# Nanobody mutations against a putative Hpt protein

The target is a putative Hpt protein from Pseudomonadota.

Target sequence: MSGDKIVVVIDRDLEDIVPGYIENRHKDIEALRKAVEEGDTETANVLGHRMKGSGAGYGFDEITEIGRHIETSAKSNDIDGVKKGVADLESYLQRVEVTYE

Starting nanobody, numbered sequentially from its first residue: QVQLVESGGGLVQAGGSLRLSCAASERISSFALMGWFRQAPGKEREFVAAISRSGRFTDYADSVKGRFTISRDNNKNTISLQMNSLKPEDTAVYYCAAQAGYYDYRDPDDYDHWGQGTQVTVSS

Backbone model:
């Protein structure tokens, strides 16, 4: 079910960055969970924006779309939308497998 | 409470060189990405160069590629920008910046810490 892998092929020039990029998205999940508990839509807006702005550039189109959803939800004070975005991010990160070329 | 302090700016003739340095109040190894930005009067802050924590990844704005080199020195806890073949168009305040989160290295909005800037003036 959630065990299906998503293979992402990334430019080898980014090999120095991508492991840290992914590790920090796990930290974003923790920050977003706290923001949901506290109703902190400002933090969710910032993190959503940054994921939207950075994902595709590192080869992660799905992170961009999840970031867009979180940002949009945060701007409309839709905490449930943020919570769904966090769940989607966690599922994606568990499934993604990076290969360099 | 991270502090970044730039140095090395000044007045230089076109075709000349300058080396900027940025000292950090914390270990620079704690940042995912560091970079240089610049802002000319009446213009928006623009990306100049970025370097990864390990130093193996670097990138540059097209306008400075081949003329500028970003580097890091963990022993001195600094990053530097060697600027060669300077042009009047390079005149700006140059800012050092750092981010911990591995976001877009070209986007100034993704940087969490900024220096106060150092003026570089290139005369013809």
């Amino acid at each position: 079910m959630s065990g299906d892998k998503i293979v992402v092929v990334i430019d080898r020039d980014l090999e120095d960055i991508v492991p840290g990029y992914i590790e920090n998205r796990h930290k974003d999940i923790e920050a977003l969970r706290k923001a949901v508990e506290e109703g902190d839509t400002e933090t969710a807006n910032v993190l959503g924006h940054r994921m939207k702005g950075s994902g595709a550039g590192y080869g992660f189109d799905e992170i961009t779309e999840i970031g867009r959803h979180i940002e949009t939800s945060a701007k409309s004070n839709d905490i449930d939308g943020v919570k769904k975005g966090v769940a989607d991010l966690e599922s994606y990160l568990q499934r993604v497998e990076v290969t360099y070329e | 409470q991270v502090q970044l302090v730039e140095s090395g700016g000044g007045l230089v003739q076109a075709g000349g060189s300058l080396r900027l340095s940025c000292a950090a109040s914390e270990r620079i190894s704690s940042f995912a990405l560091m970079g240089w930005f610049r802002q000319a009067p009446g213009k928006e802050r623009e990306f100049v160069a970025a370097i990864s924590r390990s130093g193996r990844f670097t990138d540059y704005a097209d306008s400075v590629k081949g003329r500028f080199t970003i580097s890091r020195d963990n022993n001195k806890n600094t990053i530097s920008l060697q600027m060669n073949s300077l042009k009047p168009e390079d005149t700006a305040v140059y800012y050092c910046a750092a981010q911990a989160g591995y976001y877009d290295y070209r986007d100034p909005d993704d940087y969490d810490h900024w220096g106060q800037g150092t003026q570089v003036t290139v005369s013809s």

Every structure and every outcome described here is a computer prediction, and none has been checked by experiment.

## 1. Y103T

Y103T replaced a large aromatic residue in the nanobody's CDR3 with a small polar one. If it were made, binding of this binder to the target would probably be badly compromised, so the starting design remained the reference. There, Y103 hydrogen-bonded to the target's R25 and D28, lay against R25 and R50, and made a backbone hydrogen bond to Y58. With T103, the model could not place this part of the interface with confidence. Threonine is probably too small to replace the tyrosine's broad contact.

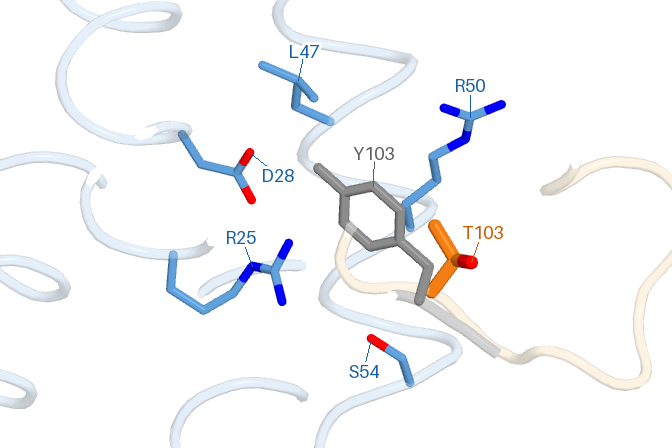
Mutation Y103T laid onto the reference's pose, with the old side chain gray, the new one orange and the target's R25, D28, L47, R50 and S54 blue. In every panel, a dashed line is a polar contact in that particular model; the discussion ignores those that don't recur across predictions.

## 2. R56G and D104N

This mutant carried two mutations: R56G in CDR2, which removed a long charged side chain, and D104N in CDR3, which swapped an acid for its neutral amide. The double variant looks like a better binder than the reference, and it became the new reference. R56 had formed a salt bridge with the target's D16, whereas G56 only grazed that residue. D104 had made slight contact with the target's G53 and S54; the side chain of N104 hydrogen-bonded to the backbone of G53 and rested against S54. The new contacts at 104 may have outweighed the lost salt bridge, but the two mutations were not separated, so neither can take the credit.

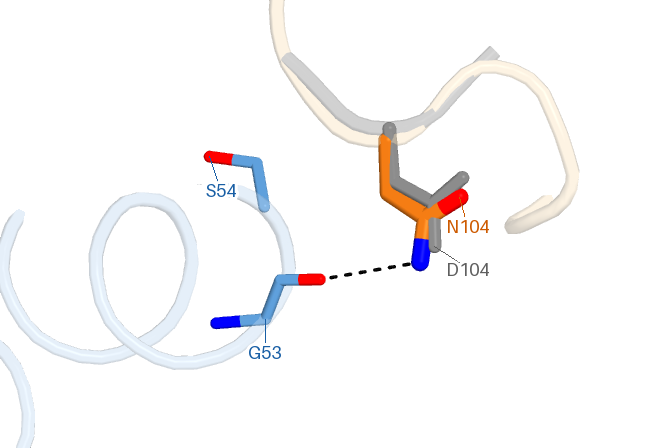
Mutation D104N beside the target's G53 and S54.

## 3. D110F

D110F put a bulky aromatic ring in place of an acid in CDR3. The binder with F110 should bind the target far less avidly than the reference, which was kept. D110 had formed a salt bridge with the target's R50. F110 instead lay against H49, R50 and G53, while the backbone hydrogen bonds from Y102 to R25 and from D109 to R50 disappeared. The extra surface contact probably did not make up for losing a negative charge beside a positive one.

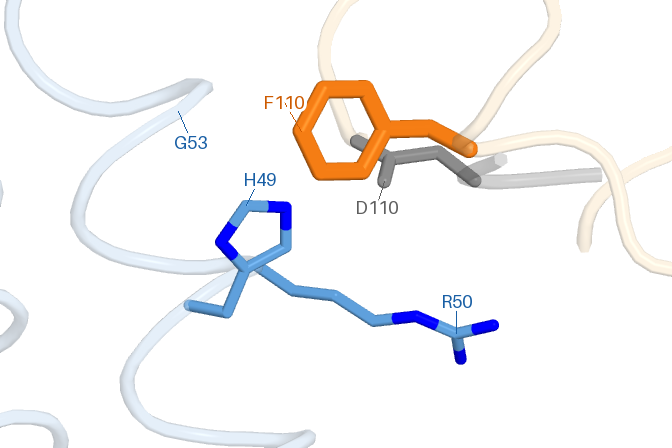
Mutation D110F beside the target's H49, R50 and G53.

## 4. Y103H

Y103H returned to the CDR3 tyrosine, this time with a smaller ring. If it were made, binding to the target would probably be compromised, and the reference did not change. H103 kept its contact with the target's R50 and the backbone hydrogen bond to Y58, but lost the side-chain hydrogen bonds to R25 and D28. Backbone hydrogen bonds from G101 to R25 and from D109 to R50 also went. Histidine is aromatic too, but it probably lacks the reach to serve both R25 and D28.

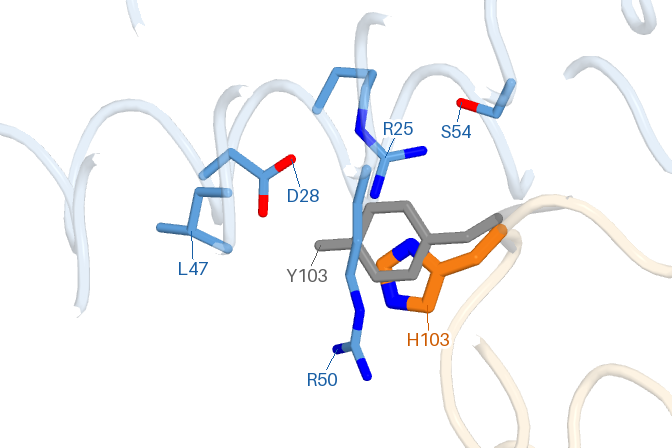
Mutation Y103H beside the target's R25, D28, L47, R50 and S54.

## 5. D112W

D112W replaced an acid near the end of CDR3 with the largest aromatic side chain. The variant looks like a worse binder than the reference, which stayed in place. D112 had formed a salt bridge with the target's R50. W112 found no lasting contact with the target, and the neighboring D109 lost its backbone hydrogen bond to R50. The likely reason is the loss of the negative charge facing R50.

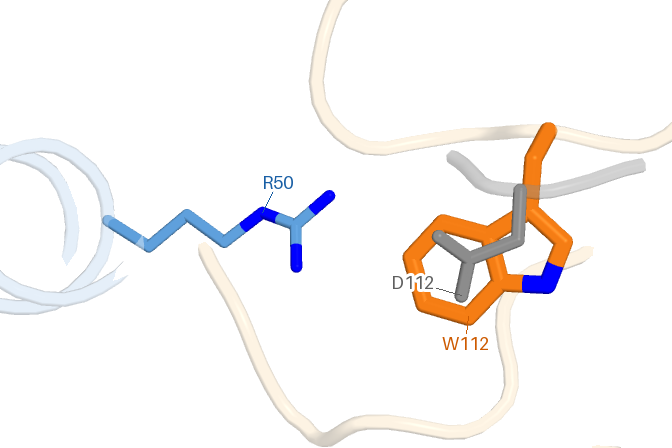
Mutation D112W beside the target's R50.

## 6. G101P

G101P gave a bare CDR3 position a compact, nonpolar ring. The binder with P101 should bind the target more avidly than the reference, and it became the new reference. G101 had offered only a backbone hydrogen bond to the target's R25. That bond was lost, but P101 sat against N24, and the adjacent Y102 gained a backbone hydrogen bond to N24. Proline probably helped by supplying a surface that glycine lacks.

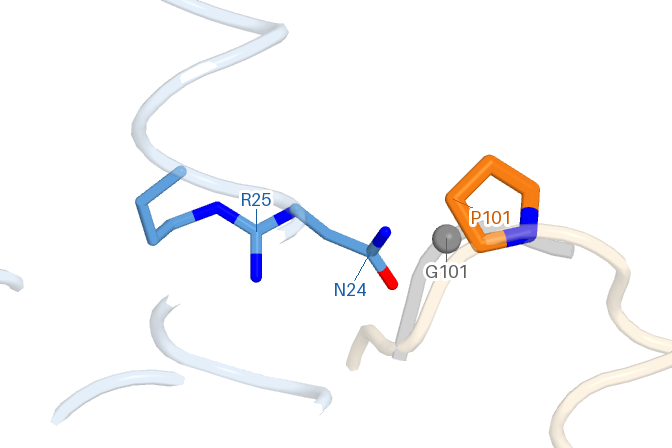
Mutation G101P beside the target's N24 and R25.

## 7. Y102F

Y102F removed a single hydroxyl from a CDR3 tyrosine and kept the ring. If it were made, binding to the target would probably be badly compromised, so the reference was retained. Y102 had rested against the target's I17, G20, Y21 and Y58, with backbone hydrogen bonds to N24 and R25. F102 kept nearly all of this, losing only its contact with G20, while P101 lost its contact with N24. These small changes do not fully explain so large a predicted drop.

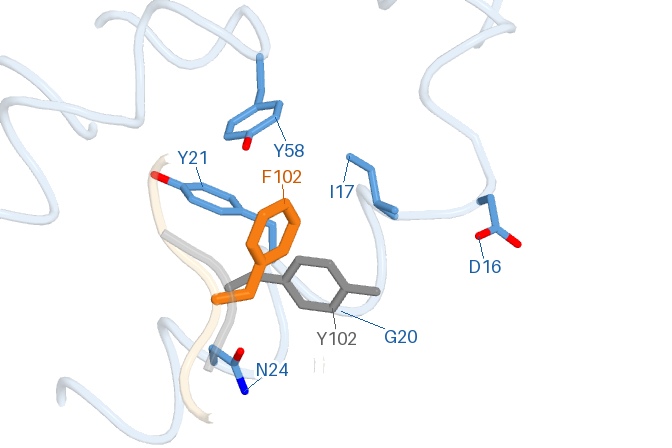
Mutation Y102F beside the target's D16, I17, G20, Y21, N24 and Y58.

## 8. R53G

R53G stripped a long, positively charged side chain from CDR2. The variant looks like a far worse binder than the reference, which was unchanged. Neither R53 nor G53 in the nanobody held any steady contact with the target, so the contacts offer no explanation. The arginine may matter in some way they do not capture.

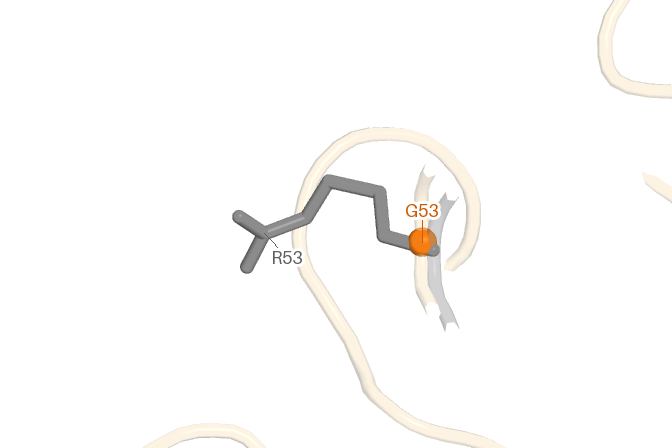
Mutation R53G, with no target residue close enough to be drawn.

## 9. S54N

S54N exchanged a small CDR2 hydroxyl side chain for a larger amide. The binder with N54 should bind the target less avidly than the reference, which was kept. The nanobody's S54 had hydrogen-bonded to the target's D16, as had its neighbor S52. With N54, both hydrogen bonds vanished and the new side chain made no stable contact. Asparagine can also hydrogen-bond, so its greater size is the likelier problem.

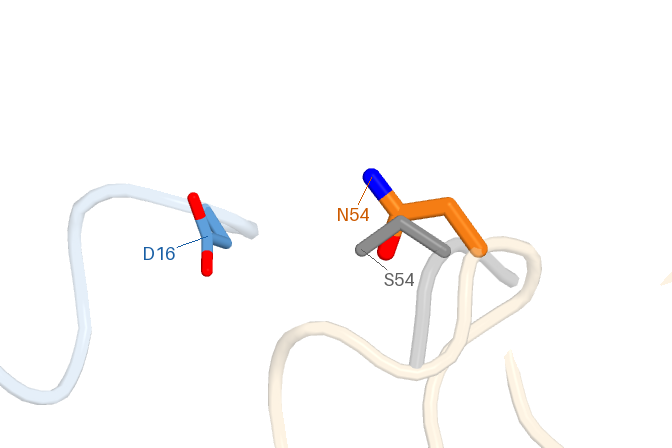
Mutation S54N beside the target's D16.

## 10. S52Y

S52Y put a large aromatic side chain where CDR2 had a small serine. If it were made, binding to the target would probably be badly compromised, and the reference stood. S52 had hydrogen-bonded to the target's D16; Y52 lay against I17 instead. Elsewhere, Y103 lost its hydrogen bond to R25 and D110 lost its close contact with R50. The bulk of tyrosine probably disturbed the fit more than its contact with I17 helped.

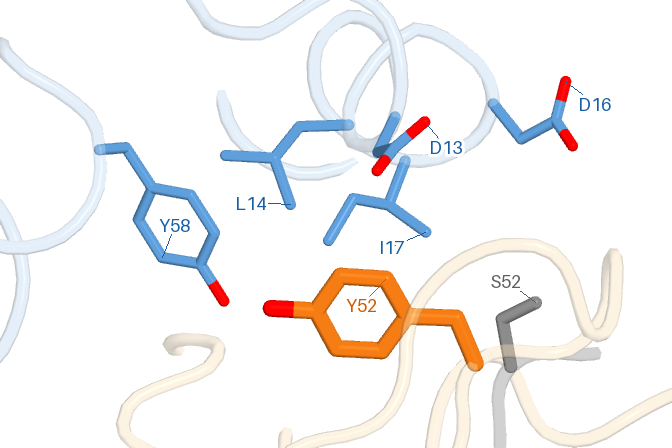
Mutation S52Y beside the target's D13, L14, D16, I17 and Y58.

## 11. Y105W

Y105W enlarged an aromatic side chain in CDR3. The variant looks like a better binder than the reference, and it became the new reference. Y105 had made only slight contact with the target's Y58. W105 lay against L14, I17 and Y58. The larger, less polar ring system probably covered more of this greasy patch.

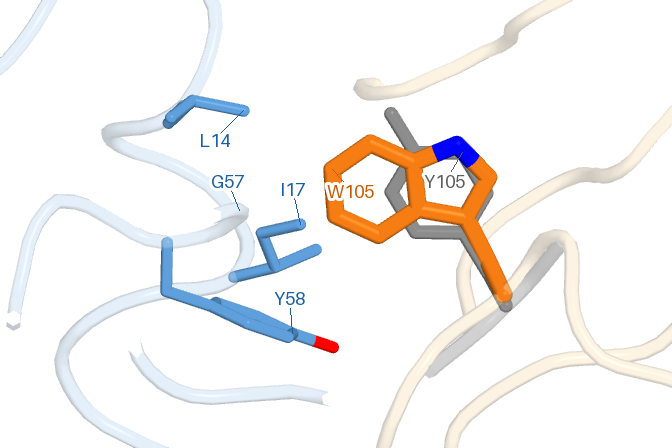
Mutation Y105W beside the target's L14, I17, G57 and Y58.

## 12. Y102F, beside W105

Y102F was introduced again, now into the reference carrying W105. The binder with F102 should bind the target about as avidly as the reference, which was kept. Both side chains rested against the target's I17, G20, Y21 and Y58, and both residues made backbone hydrogen bonds to N24 and R25. In this setting the ring appears to do the work and the hydroxyl to add little. The same mutation was predicted to be very harmful beside Y105, so its effect seems to depend on the surrounding loop.

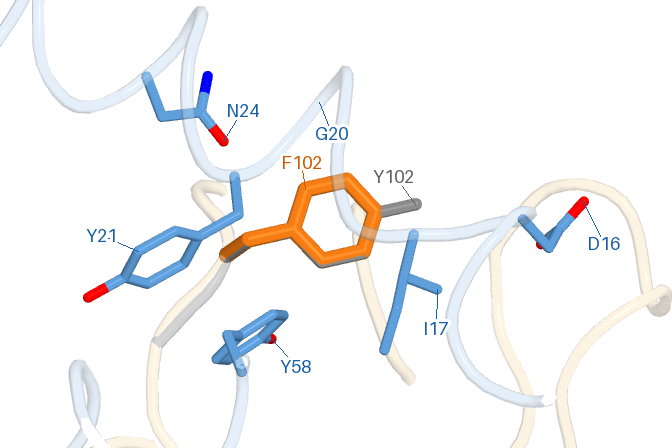
Mutation Y102F, in the reference carrying W105, beside the target's D16, I17, G20, Y21, N24 and Y58.

## 13. Y103F

Y103F took the hydroxyl from the neighboring tyrosine. If it were made, binding to the target would probably be badly compromised, so the reference did not change. Y103 had hydrogen-bonded to the target's R25 and D28 and lain against R25, R50 and S54. F103 could not form those side-chain hydrogen bonds, and the pose shifted: F103 moved against I17, G20, Y21 and Y58, while Y102 left the first three and turned to R25 and D28. Without its polar group, the ring probably favored the greasier surface nearby.

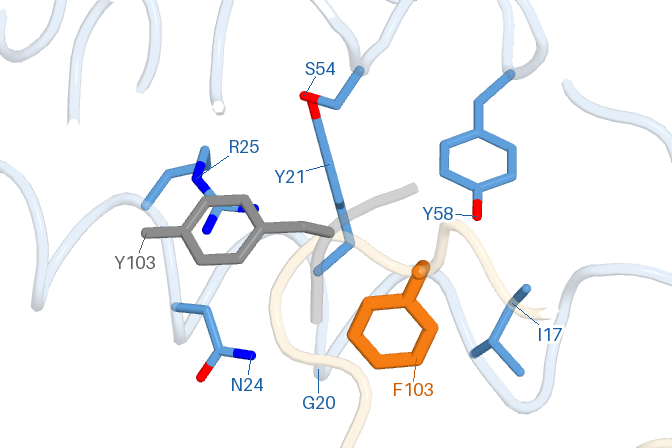
Mutation Y103F beside the target's I17, G20, Y21, N24, R25, S54 and Y58.

## 14. P101D

P101D replaced the CDR3 proline with an acid. The variant looks like a worse binder than the reference, which was retained. P101 had simply rested against the target's N24. D101 hydrogen-bonded to N24 and formed a salt bridge with R25, but also came close to the like-charged D28. Backbone hydrogen bonds from Y102 to N24 and from D109 to R50 were lost, as was the hydrogen bond from Y103 to D28. Repulsion from D28 may have helped offset the new attractions.

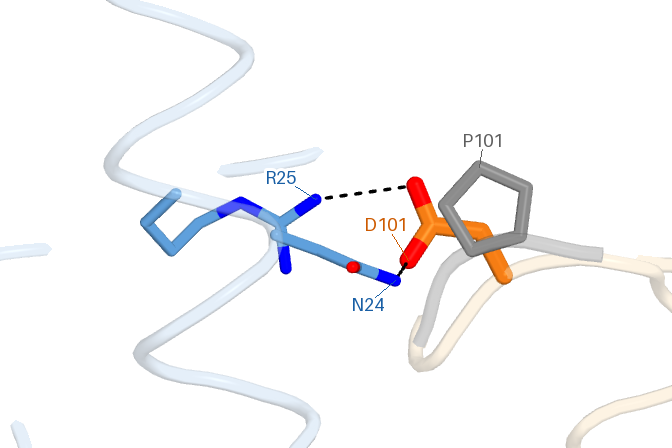
Mutation P101D beside the target's N24 and R25.

## 15. Y103D

Y103D placed a short acid at the CDR3 tyrosine position. The binder with D103 should bind the target far less avidly than the reference, which stayed as it was. The tyrosine's contacts with R25, D28, R50, S54 and Y58 had no dependable replacement, because the model gave no trustworthy placement for the mutant. Aspartate lacks the aromatic ring, and its charge would probably be unwelcome near the target's D28.

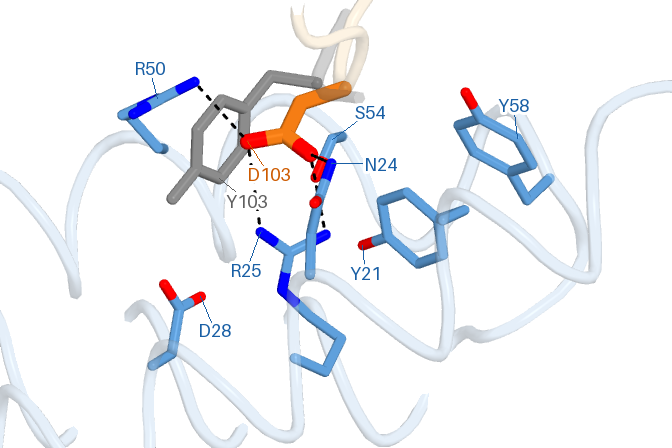
Mutation Y103D beside the target's Y21, N24, R25, D28, R50, S54 and Y58.

## 16. G56K

G56K put a long, positively charged side chain back into CDR2. If it were made, binding to the target would probably be untouched, and the reference was kept. G56 had only grazed the target's D16; K56 lay against it, and F57 also came into contact with D16. Opposite charges should attract, but any gain here was probably too small to matter overall.

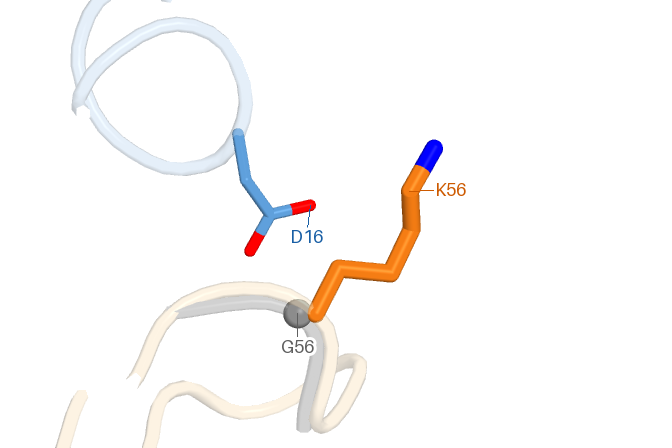
Mutation G56K beside the target's D16.

## 17. F57R

F57R exchanged a greasy aromatic side chain in CDR2 for a charged one. The variant looks like a far worse binder than the reference, which again remained. F57 had rested against the target's L14 and I17. With R57, the model could not settle on a reliable interface. A charged side chain is probably a poor partner for these two nonpolar residues.

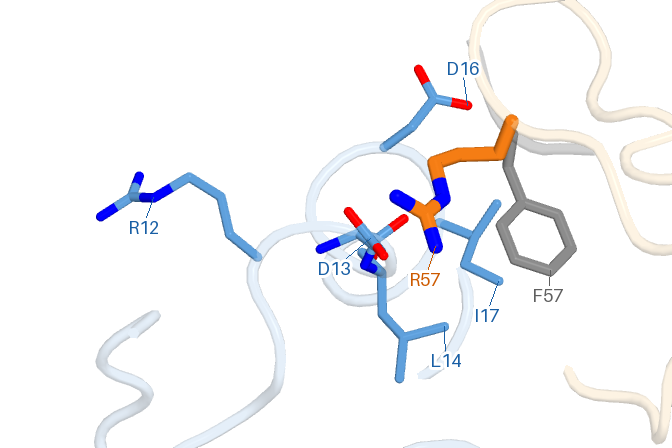
Mutation F57R laid onto the reference's pose, with the target's R12, D13, L14, D16 and I17.

## The best design

The overall best was the Y105W mutant, which combined R56G, D104N, G101P and Y105W. It is predicted to bind far better than the starting nanobody.

Final nanobody sequence: QVQLVESGGGLVQAGGSLRLSCAASERISSFALMGWFRQAPGKEREFVAAISRSGGFTDYADSVKGRFTISRDNNKNTISLQMNSLKPEDTAVYYCAAQAPYYNWRDPDDYDHWGQGTQVTVSS

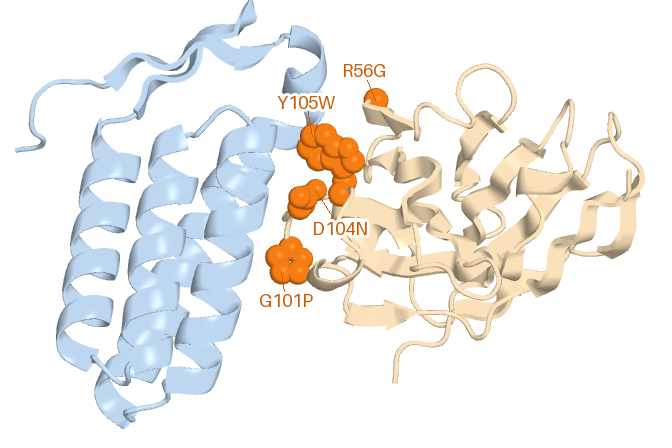
The whole final complex, with the target pale blue, the nanobody pale orange and the side chains that differ from the start shown as orange spheres.

## What this target wants from a binder

The predictions favor a greasy, aromatic center flanked by polar and acidic contacts. Against the target's L14, I17 and Y58, they favor F57 and W105, and a charge at position 57 should be avoided. Position 102 wants an aromatic ring against I17, G20, Y21 and Y58; tyrosine is the safer choice, since phenylalanine was tolerated only beside W105.

Position 103 wants tyrosine, with both its ring and its hydroxyl, to serve R25, D28 and R50. Threonine, histidine, phenylalanine and aspartate were all predicted to be worse. Next to it, proline at 101 was favored over both glycine and aspartate.

Small serines at 52 and 54 suit the target's D16, and larger side chains there are best avoided. Acids at 110 and 112 suit R50, and aromatic replacements lost that charge pairing. R53 is worth keeping, although the contacts do not show why.

Two positions remain less certain. N104 makes favorable contacts with G53 and S54, but it arrived together with R56G, so its own value is unproven. At 56, glycine and lysine were predicted to perform about equally, so a positive charge facing D16 does not seem essential.